User: The target is a molybdenum-dependent transcriptional regulator from Pseudomonas: MSLPTLLSQHIVRRPQRIALLQHIAEQGSITRAAKSAGLSYKAAWDAIDELNNLAQKPLVERSVGGKGGGGAKLSSEGERVLRLYQKLQALQAQVLEAAEEASDLDLLGRLMLRTSARNQLHGKVVAIDAQGRNDRIRLELAEGLLIDAQITHDSTLRLELETGTEVVALIKAGWLELLGIDQAATHGNNCLKGTIEEILDAEDSPSEVRIGLPNGQTLCALAEPLHLKNLGLAAGKPVQVQFAPSNILLGTPL

The starting binder is a nanobody: QVQLQQSGGGLVQAGGSLRLSCAASGRTSDIRIMGWFRQAPGKEREFVGGIFWGGDYTTYADSVRGRFTISRDDAKATVYLQMNSLKPEDTAVYYCATDNAVGLLTDESYYDIWGQGTQVTVSS

Backbone model:
């Protein structure tokens, strides 16, 4: 996990831990910073350890033996992290103030999700079925248009998912399987019917297939040209796209 | 494989109520979606309402929303269609259907297995 990714997650998910860094910088004391952040001394220390481990560098330096108890200060990396956090906060406030329509906020949320996944399907959580270490999250993409995602229980908690939460489903193009319109889907998979909008051939690579869904969203799948030929698939033709619930990553928009 | 057995239907006066049943047997753990469709004489089959199996999600066609309710009895692997405030326009053969993949509840092409149908007649 890169440092920008770490900061992004802590801005959205764990703002009190970044606030602890700010209190340490201002007060020079973990004890006083913990009190200001509403944390016990142990909880503050555990949070500092987690941040140091995630950053792969120490963000807080401890000094021992001064009057007034144990001292602390931010390392040079800790100061850089806090400065970047403050800049990101200011930029987020400016972007939110500049947005004029709900569609602008939705677009900005998608742009703020950094991902290698080609496909981003927007939906709403309509059910969570807890199954021990994994949860099955049911998403509505449009009325009656559903997909299932299987994620870890820890991810459900970290994303704070509940019924009604808006999410983005992230799926790599290589994880989508194309079927002919009359082929049966695999048991337990998601299966969406759509229309092929475009096929982009590539030398020495699978073709990219763009598929329009009923709700106006699009998918990009990878397919070997021979597979497309054998199924009779071409632009304008109907197609099915299947994918396993375990091949979906979930994120929340900003 | 899943098999569907329908029951309930019959003749009722306008404003009355009926409850249809759709009992699943066989590998019912395979079920992911279940839907109700209807076909009036001389018309195309149309969606009535659907349920996602194992959750609380239901959806309905606009023509029946607020009047029809889908419920489920997991122990009996049975789905019910409670039809209230019936109108002569509700006269049709009603079908339940199911599939073992997740997708679009409102489109009949997403459903592989169908019940035998049951007649509902609403008199003036």
């Amino acid at each position: 996990m890169s440092l920008p990714t770490l900061l992004s997650q802590h801005i959205v998910r764990r703002p009190q831990r970044i606030a602890l860094l700010q209190h340490i910088a201002e007060q020079g004391s973990i004890t006083r910073a913990a009190k200001s952040a509403g944390l016990s001394y142990k909880a503050a220390w555990d949070a500092i350890d987690e941040l140091n481990n995630l950053a792969q560098k120490p963000l807080v330096e401890r000094s021992v033996g001064g009057k007034g108890g144990g001292g602390a200060k931010l390392s040079s990396e800790g100061e850089r992290v806090l400065r970047l956090y403050q800049k990101l906060q200011a930029l987020q406030a400016q972007v939110l103030e500049a947005a004029e329509e709900a569609s602008d906020l939705d677009l900005l949320g998608r742009l703020m999700l950094r991902t290698s996944a080609r496909n981003q399907l927007h939906g709403k959580v309509v059910a969570i079925d807890a199954q021990g270490r994994n949860d099955r999250i049911r998403l509505e993409l449009a009325e009656g248009l559903l997909i299932d995602a299987q994620i870890t229980h820890d991810s459900t908690l970290r994303l704070e998912l509940e019924t009604g939460t808006e999410v983005v489903a992230l799926i790599k193009a290589g994880w989508l399987e194309l079927l002919g319109i009359d082929q049966a889907a695999t048991h337990g998979n998601n299966c969406l019917k759509g229309t092929i909008e475009e096929i982009l051939d590539a030398e020495d690579s699978p073709s990219e297939v763009r598929i329009g869904l009923p709700n106006g969203q699009t998918l990009c799948a990878l397919a070997e040209p021979l597979h497309l030929k054998n199924l009779g698939l071409a632009a304008g033709k109907p197609v099915q796209v299947q994918f396993a619930p375990s091949n979906i990553l979930l994120g929340t928009p900003l | 494989q899943v098999q569907l057995q329908q029951s309930g239907g019959g003749l009722v006066q306008a404003g009355g109520s009926l409850r249809l049943s759709c009992a699943a047997s066989g590998r019912t753990s395979d079920i992911r979606i279940m839907g109700w469709f209807r076909q009036a004489p001389g018309k195309e089959r149309e969606f009535v309402g659907g349920i996602f199996w194992g959750g609380d999600y239901t959806t309905y066609a606009d023509s029946v929303r607020g009047r029809f309710t889908i419920s489920r009895d997991d122990a009996k692997a049975t789905v019910y269609l409670q039809m209230n405030s019936l109108k002569p326009e509700d006269t049709a053969v009603y079908y339940c259907a199911t599939d073992n993949a997740v997708g679009l509840l409102t489109d009949e092409s997403y459903y592989d297995i169908w019940g035998q149908g049951t007649q509902v007649t609403v008199s003036s």

Where do they meet?

Advisor: The nanobody's CDR3 loop lies along target residues Gly144 to Asp148 and His187 to Lys193, while CDR2 covers Val126, Arg138 and Glu140. Numbering is sequential along each chain, not an antibody scheme; here, residues numbered 126 and above are the target's. All structures and outcomes are computed predictions, with nothing measured in an assay.

User: What does leucine in place of Gly103 do?

Advisor: Gly103 makes a backbone hydrogen bond with target Leu146. The variant ranks far lower than the start, with no reliable binding arrangement. A side chain probably crowds this close backbone pairing.

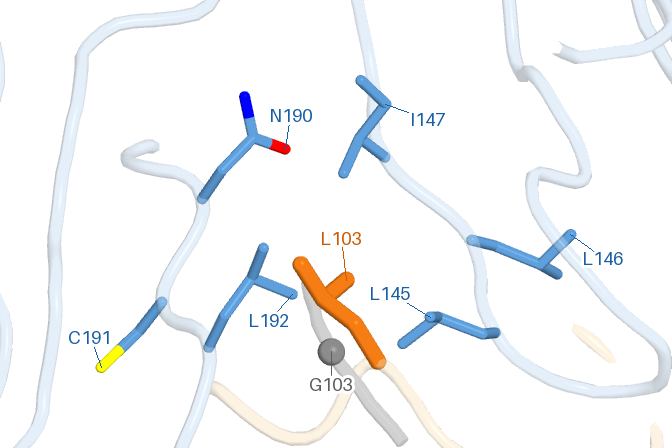
Leucine in place of Gly103 near Leu146 and Cys191, with the old residue gray, the new orange and the target blue. Each close-up shows one of several predicted models, with close polar atoms joined by dashes; only those that persist from model to model count as bonds in the text.

User: And arginine in place of Tyr57?

Advisor: Tyr57 rests against Val126, Glu140, Gly144 and Leu146, hydrogen bonding to Glu140 and the Gly144 backbone. Predicted affinity decreases sharply, and the placement becomes uncertain. Despite the nearby glutamate, arginine may fit this partly hydrophobic patch poorly.

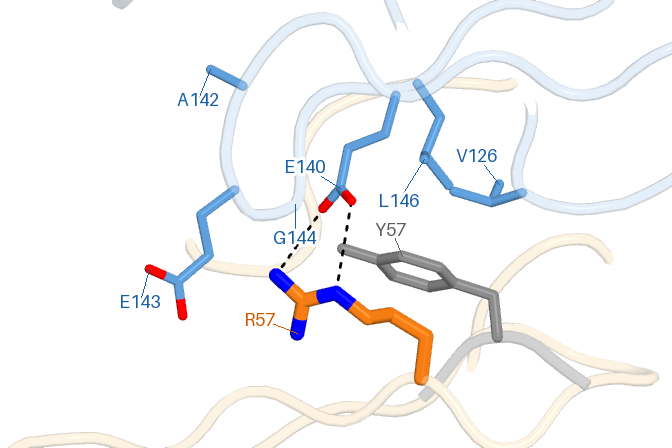
Arginine in place of Tyr57, with Val126, Glu140 and Leu146.

User: Tyrosine in place of Val102, with threonine in place of Gly103?

Advisor: Val102 contacts Leu146, Ile147 and Asp148, and its backbone bonds to Asn189 and Cys191, beside Gly103's pairing. The variant is far inferior by the score. No dependable structure emerges; either larger residue could disrupt the pairing.

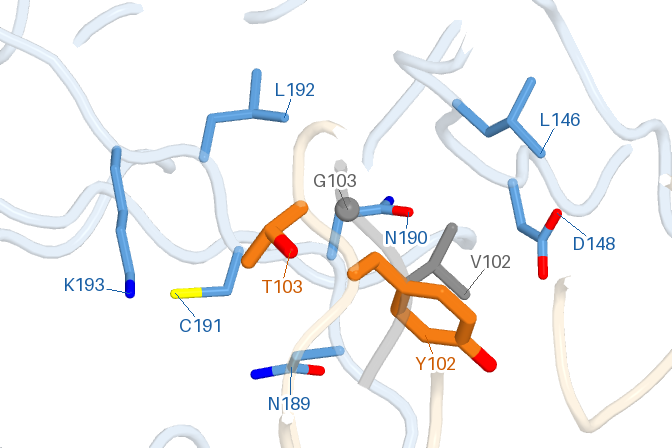
Tyrosine at 102 and threonine at 103, near Leu146 and Cys191.

User: Phenylalanine in place of Gly54?

Advisor: Gly54 only grazes Arg138. The modelled interaction gets weaker. Phenylalanine also just brushes Arg138, so the contacts don't explain the drop.

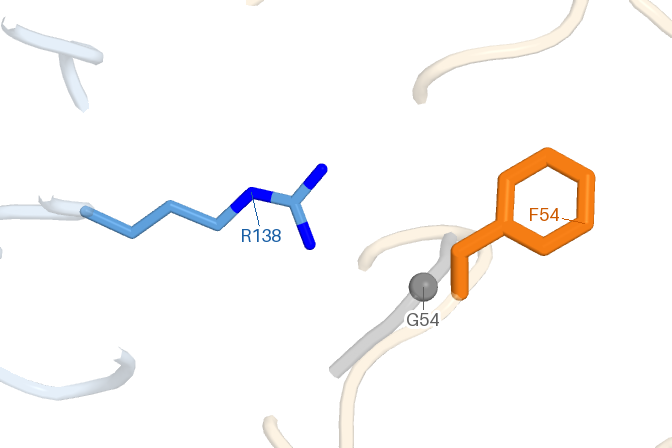
Phenylalanine in place of Gly54, beside Arg138.

User: Glutamate in place of Gly103, plus alanine in place of Ser109?

Advisor: Gly103 pairs with Leu146, and Ser109 hydrogen bonds to Lys193. This pair is expected to reduce affinity greatly. The binding mode is unresolved, though crowding at 103 would fit the leucine result.

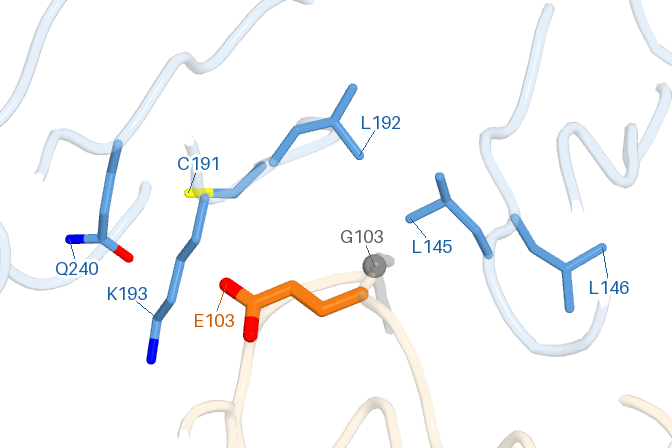
Glutamate in place of Gly103, near Leu146 and Lys193.

User: Aspartate in place of Gly54, and glycine in place of Tyr57?

Advisor: Gly54 skims Arg138, while Tyr57 covers the Val126 patch. The variant ranks much lower, without a trustworthy placement. Either substitution could be responsible.

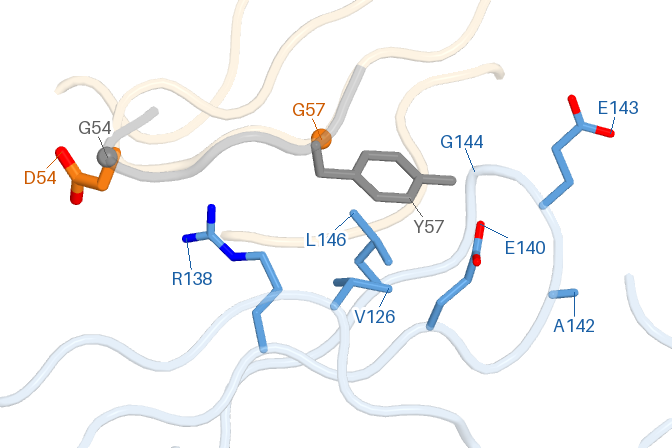
Aspartate at 54 and glycine at 57, with Arg138 and Glu140.

User: What about serine in place of Gly54, and alanine in place of Tyr57?

Advisor: The same light touch and ring contacts are at stake. Predicted affinity falls steeply. The complex is again uncertain, and the two effects can't be separated.

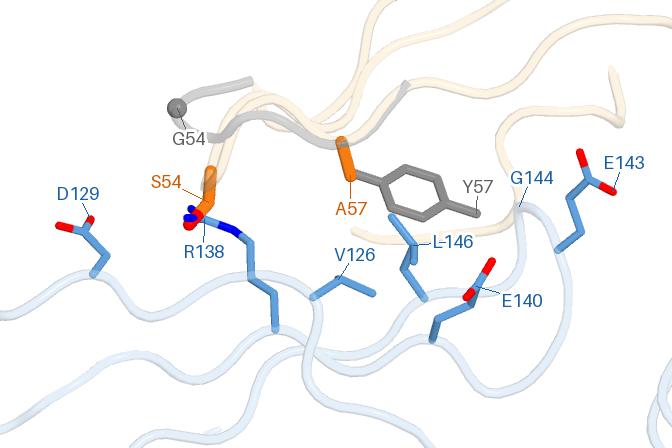
Serine at 54 and alanine at 57, laid onto the earlier design's pose near Arg138 and Glu140.

User: Tryptophan in place of Asn100, with phenylalanine in place of Leu105?

Advisor: Asn100 touches His187 and pairs with the Gly188 backbone; Leu105 pairs with Gly144 and touches Leu146. The modelled interaction gets far weaker. No firm arrangement appears, perhaps because one or both rings are too bulky.

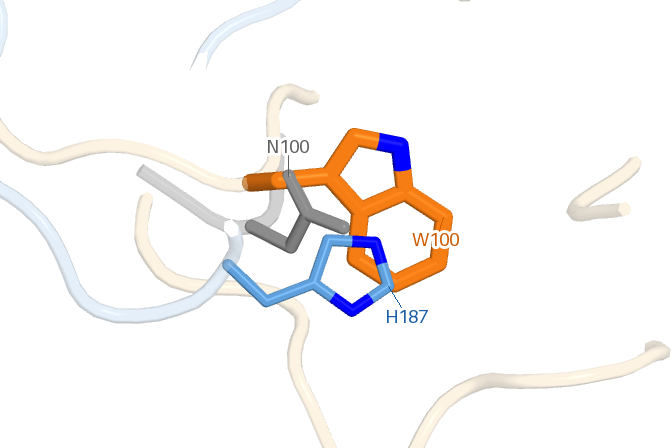
Tryptophan in place of Asn100, beside His187.

User: Tryptophan in place of Tyr110?

Advisor: Tyr110 lies against Lys193 and hydrogen bonds to its backbone. The variant ranks far lower and cannot be placed reliably. Tryptophan is larger and lacks the hydroxyl, and either difference may matter.

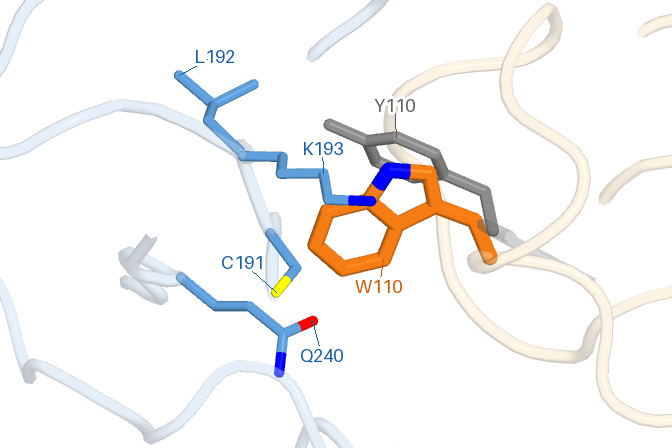
Tryptophan in place of Tyr110, near Leu192 and Lys193.

User: Glutamine in place of Asp30, and isoleucine in place of Tyr57?

Advisor: Asp30 touches His187, and Tyr57 bonds to Glu140 and Gly144. By the score, the result is much inferior. Isoleucine cannot make those side-chain bonds, but with no credible structure the cause stays open.

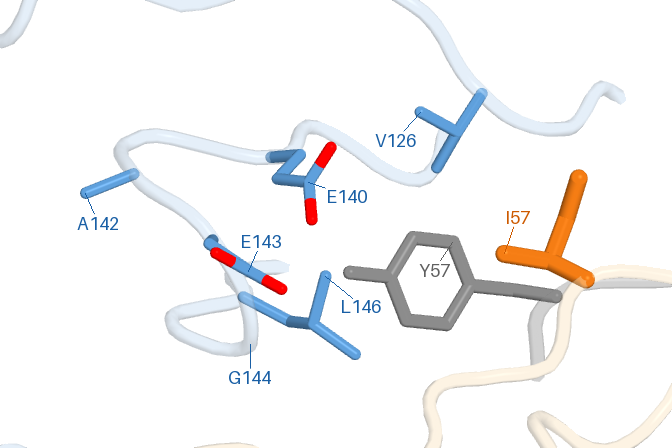
Isoleucine in place of Tyr57, with Val126, Glu140 and Leu146.

User: Serine in place of Tyr57?

Advisor: This removes the ring covering Val126 and Leu146. Predicted affinity is about unchanged, so the start remains the best design so far. Serine only grazes Val126, and some bonds to Glu143 and Lys193 disappear, but Asn100 gains hydrogen bonds to Ala185 and His187. Those may compensate, and the ring is evidently not indispensable.

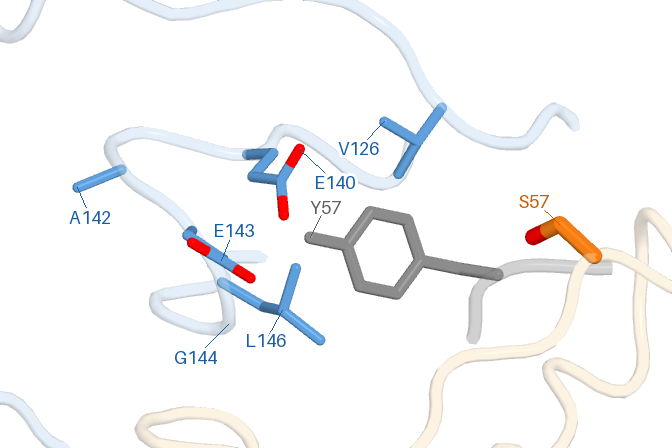
Serine in place of Tyr57, with Val126, Glu140 and Gly144.

User: Threonine in place of Gly103, with tyrosine in place of Leu104?

Advisor: Gly103 pairs with Leu146, and Leu104 sits against Gly144 and Leu145. The variant ranks lower. Tyr104 keeps those contacts and reaches Pro214, but backbone bonds from 103 to Leu146 and from Asn100 to Gly188 vanish. Threonine probably displaces the loop, though its effect isn't isolated.

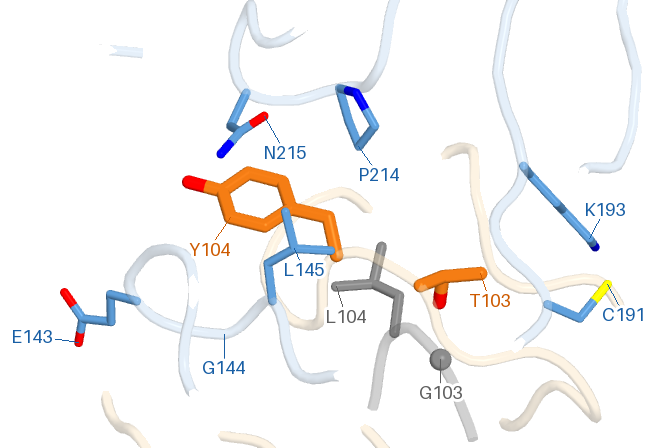
Threonine at 103 and tyrosine at 104, near Leu145 and Pro214.

User: Methionine in place of Phe52?

Advisor: Phe52 leans on Arg138 and Leu146. The modelled interaction gets stronger, making this the best design so far and the basis for what follows. Methionine keeps both contacts, and binder Arg32 gains a hydrogen bond to His187. A flexible hydrophobic chain may let the loops settle better.

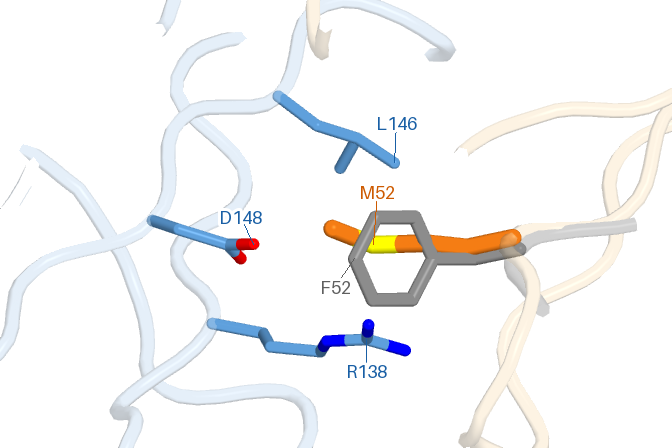
Methionine in place of Phe52, with Arg138 and Leu146.

User: Alanine in place of Gly54, and isoleucine in place of Val102?

Advisor: In the Met52 design, Gly54's backbone bonds to Arg138, and Val102 contacts Leu146 and Ile147. The pair is expected to enhance affinity, and both carry forward. Ile102 keeps its backbone bonds and also reaches Asp148. Ala54 and Trp53 lose their bonds to Arg138, but Asp56 gains salt bridges with Arg136 and Arg138, and Arg32 no longer sits near the like-charged Arg136. Better packing and charge matching may both help; neither substitution can be credited alone.

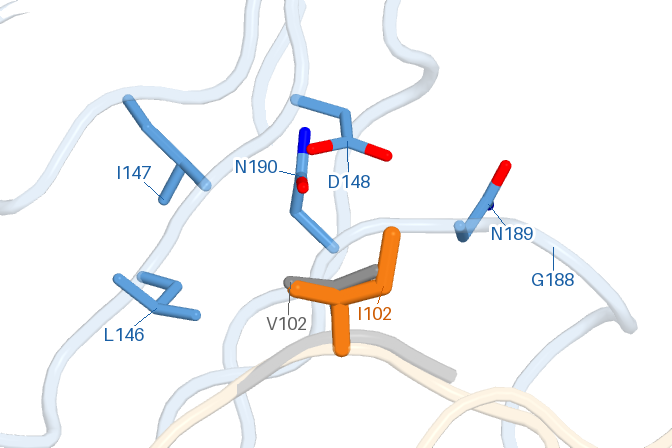
Isoleucine in place of Val102, with Leu146, Ile147 and Asp148.

User: Tryptophan in place of both Asp56 and Ser109?

Advisor: Asp56 touches Ala127 and bridges the two arginines, while Ser109's backbone bonds to Lys193. The variant ranks far below the best design so far, with no convincing placement. Lost charge pairing or added bulk could explain it.

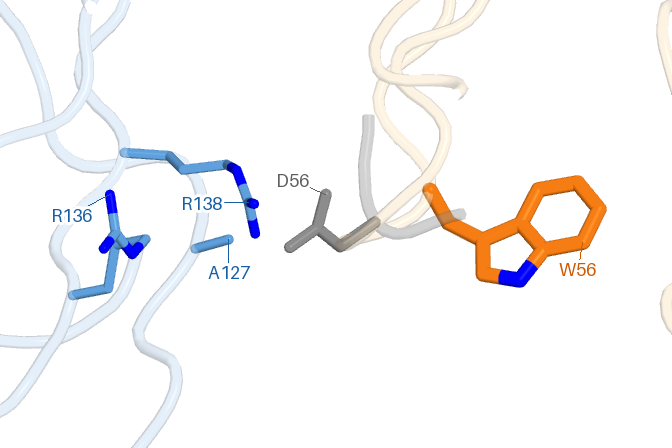
Tryptophan in place of Asp56, with Ala127, Arg136 and Arg138.

User: Threonine in place of Leu104?

Advisor: Leu104 lies against Gly144 and Leu145. Predicted affinity decreases greatly. Threonine touches only Leu145, and Asp56 loses its salt bridges; gains elsewhere, including a bridge from Asp107 to Lys193, don't make up for it. Leucine's hydrophobic bulk may help seat the whole binder.

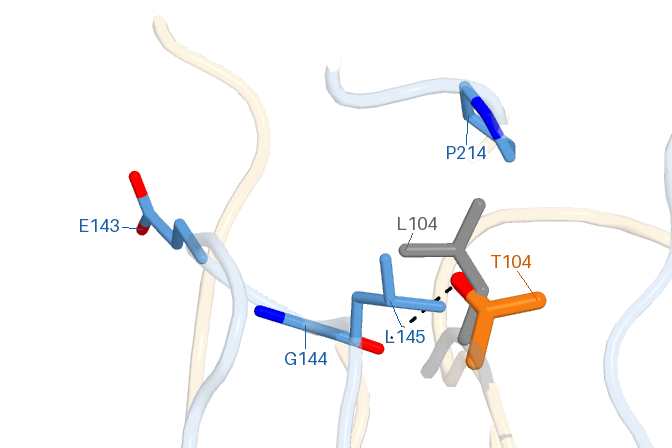
Threonine in place of Leu104, near Gly144 and Leu145.

User: Glutamate in place of Leu104, with serine in place of Tyr110?

Advisor: Leu104 covers Gly144 and Leu145, and Tyr110 holds Lys193. The modelled interaction gets much weaker. Glu104 touches Leu145 and Pro214, Ser110 hardly reaches Lys193, and Asp56's bridges disappear again. A charge on a hydrophobic patch and the missing ring could both contribute.

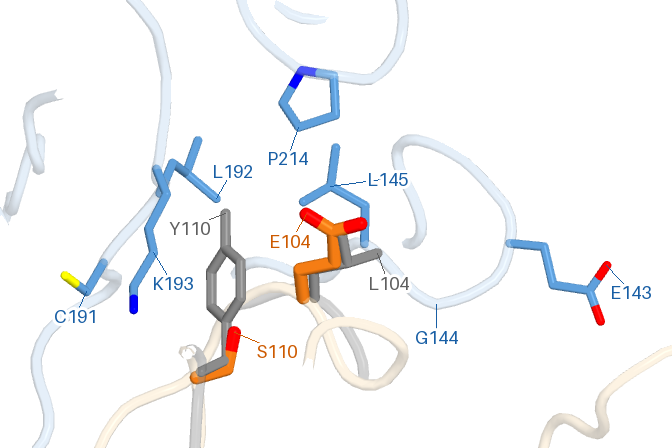
Glutamate at 104 and serine at 110, near Leu145 and Lys193.

User: Which design is best overall?

Advisor: The one with Met52, Ala54 and Ile102, which ranks far higher than the start and has a confidently predicted interface: QVQLQQSGGGLVQAGGSLRLSCAASGRTSDIRIMGWFRQAPGKEREFVGGIMWAGDYTTYADSVRGRFTISRDDAKATVYLQMNSLKPEDTAVYYCATDNAIGLLTDESYYDIWGQGTQVTVSS

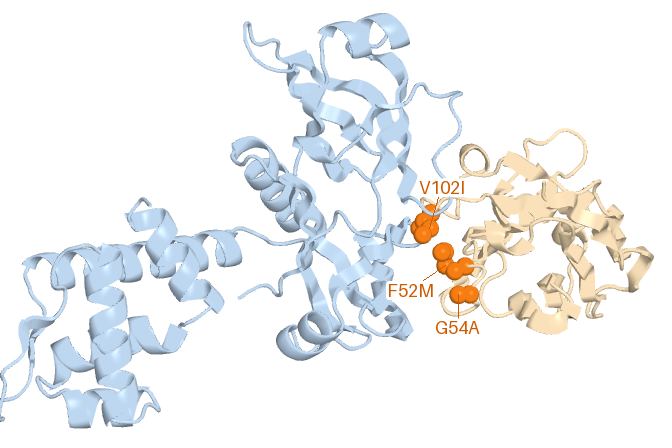
The final complex, with the target pale blue, the binder pale orange and the changed side chains as orange spheres.

User: What does this target want from a binder?

Advisor: The predictions favor a CDR3 whose backbone pairs with target Gly144, Leu146, Gly188, Asn189 and Cys191. That goes with a branched hydrophobic residue at binder position 102, glycine at 103, leucine at 104 and tyrosine at 110 against Lys193. In CDR2 they favor methionine at 52 over Leu146, a small residue at 54, and aspartate at 56 facing Arg136 and Arg138. Tyrosine suits 57, though serine is tolerated. Around the edge, Asp30 and Arg32 bond to His187, and Thr59 and Arg65 to Glu143.

They disfavor side chains at 103, small polar or charged residues at 104, arginine at 57, phenylalanine at 54 and tryptophan at 110.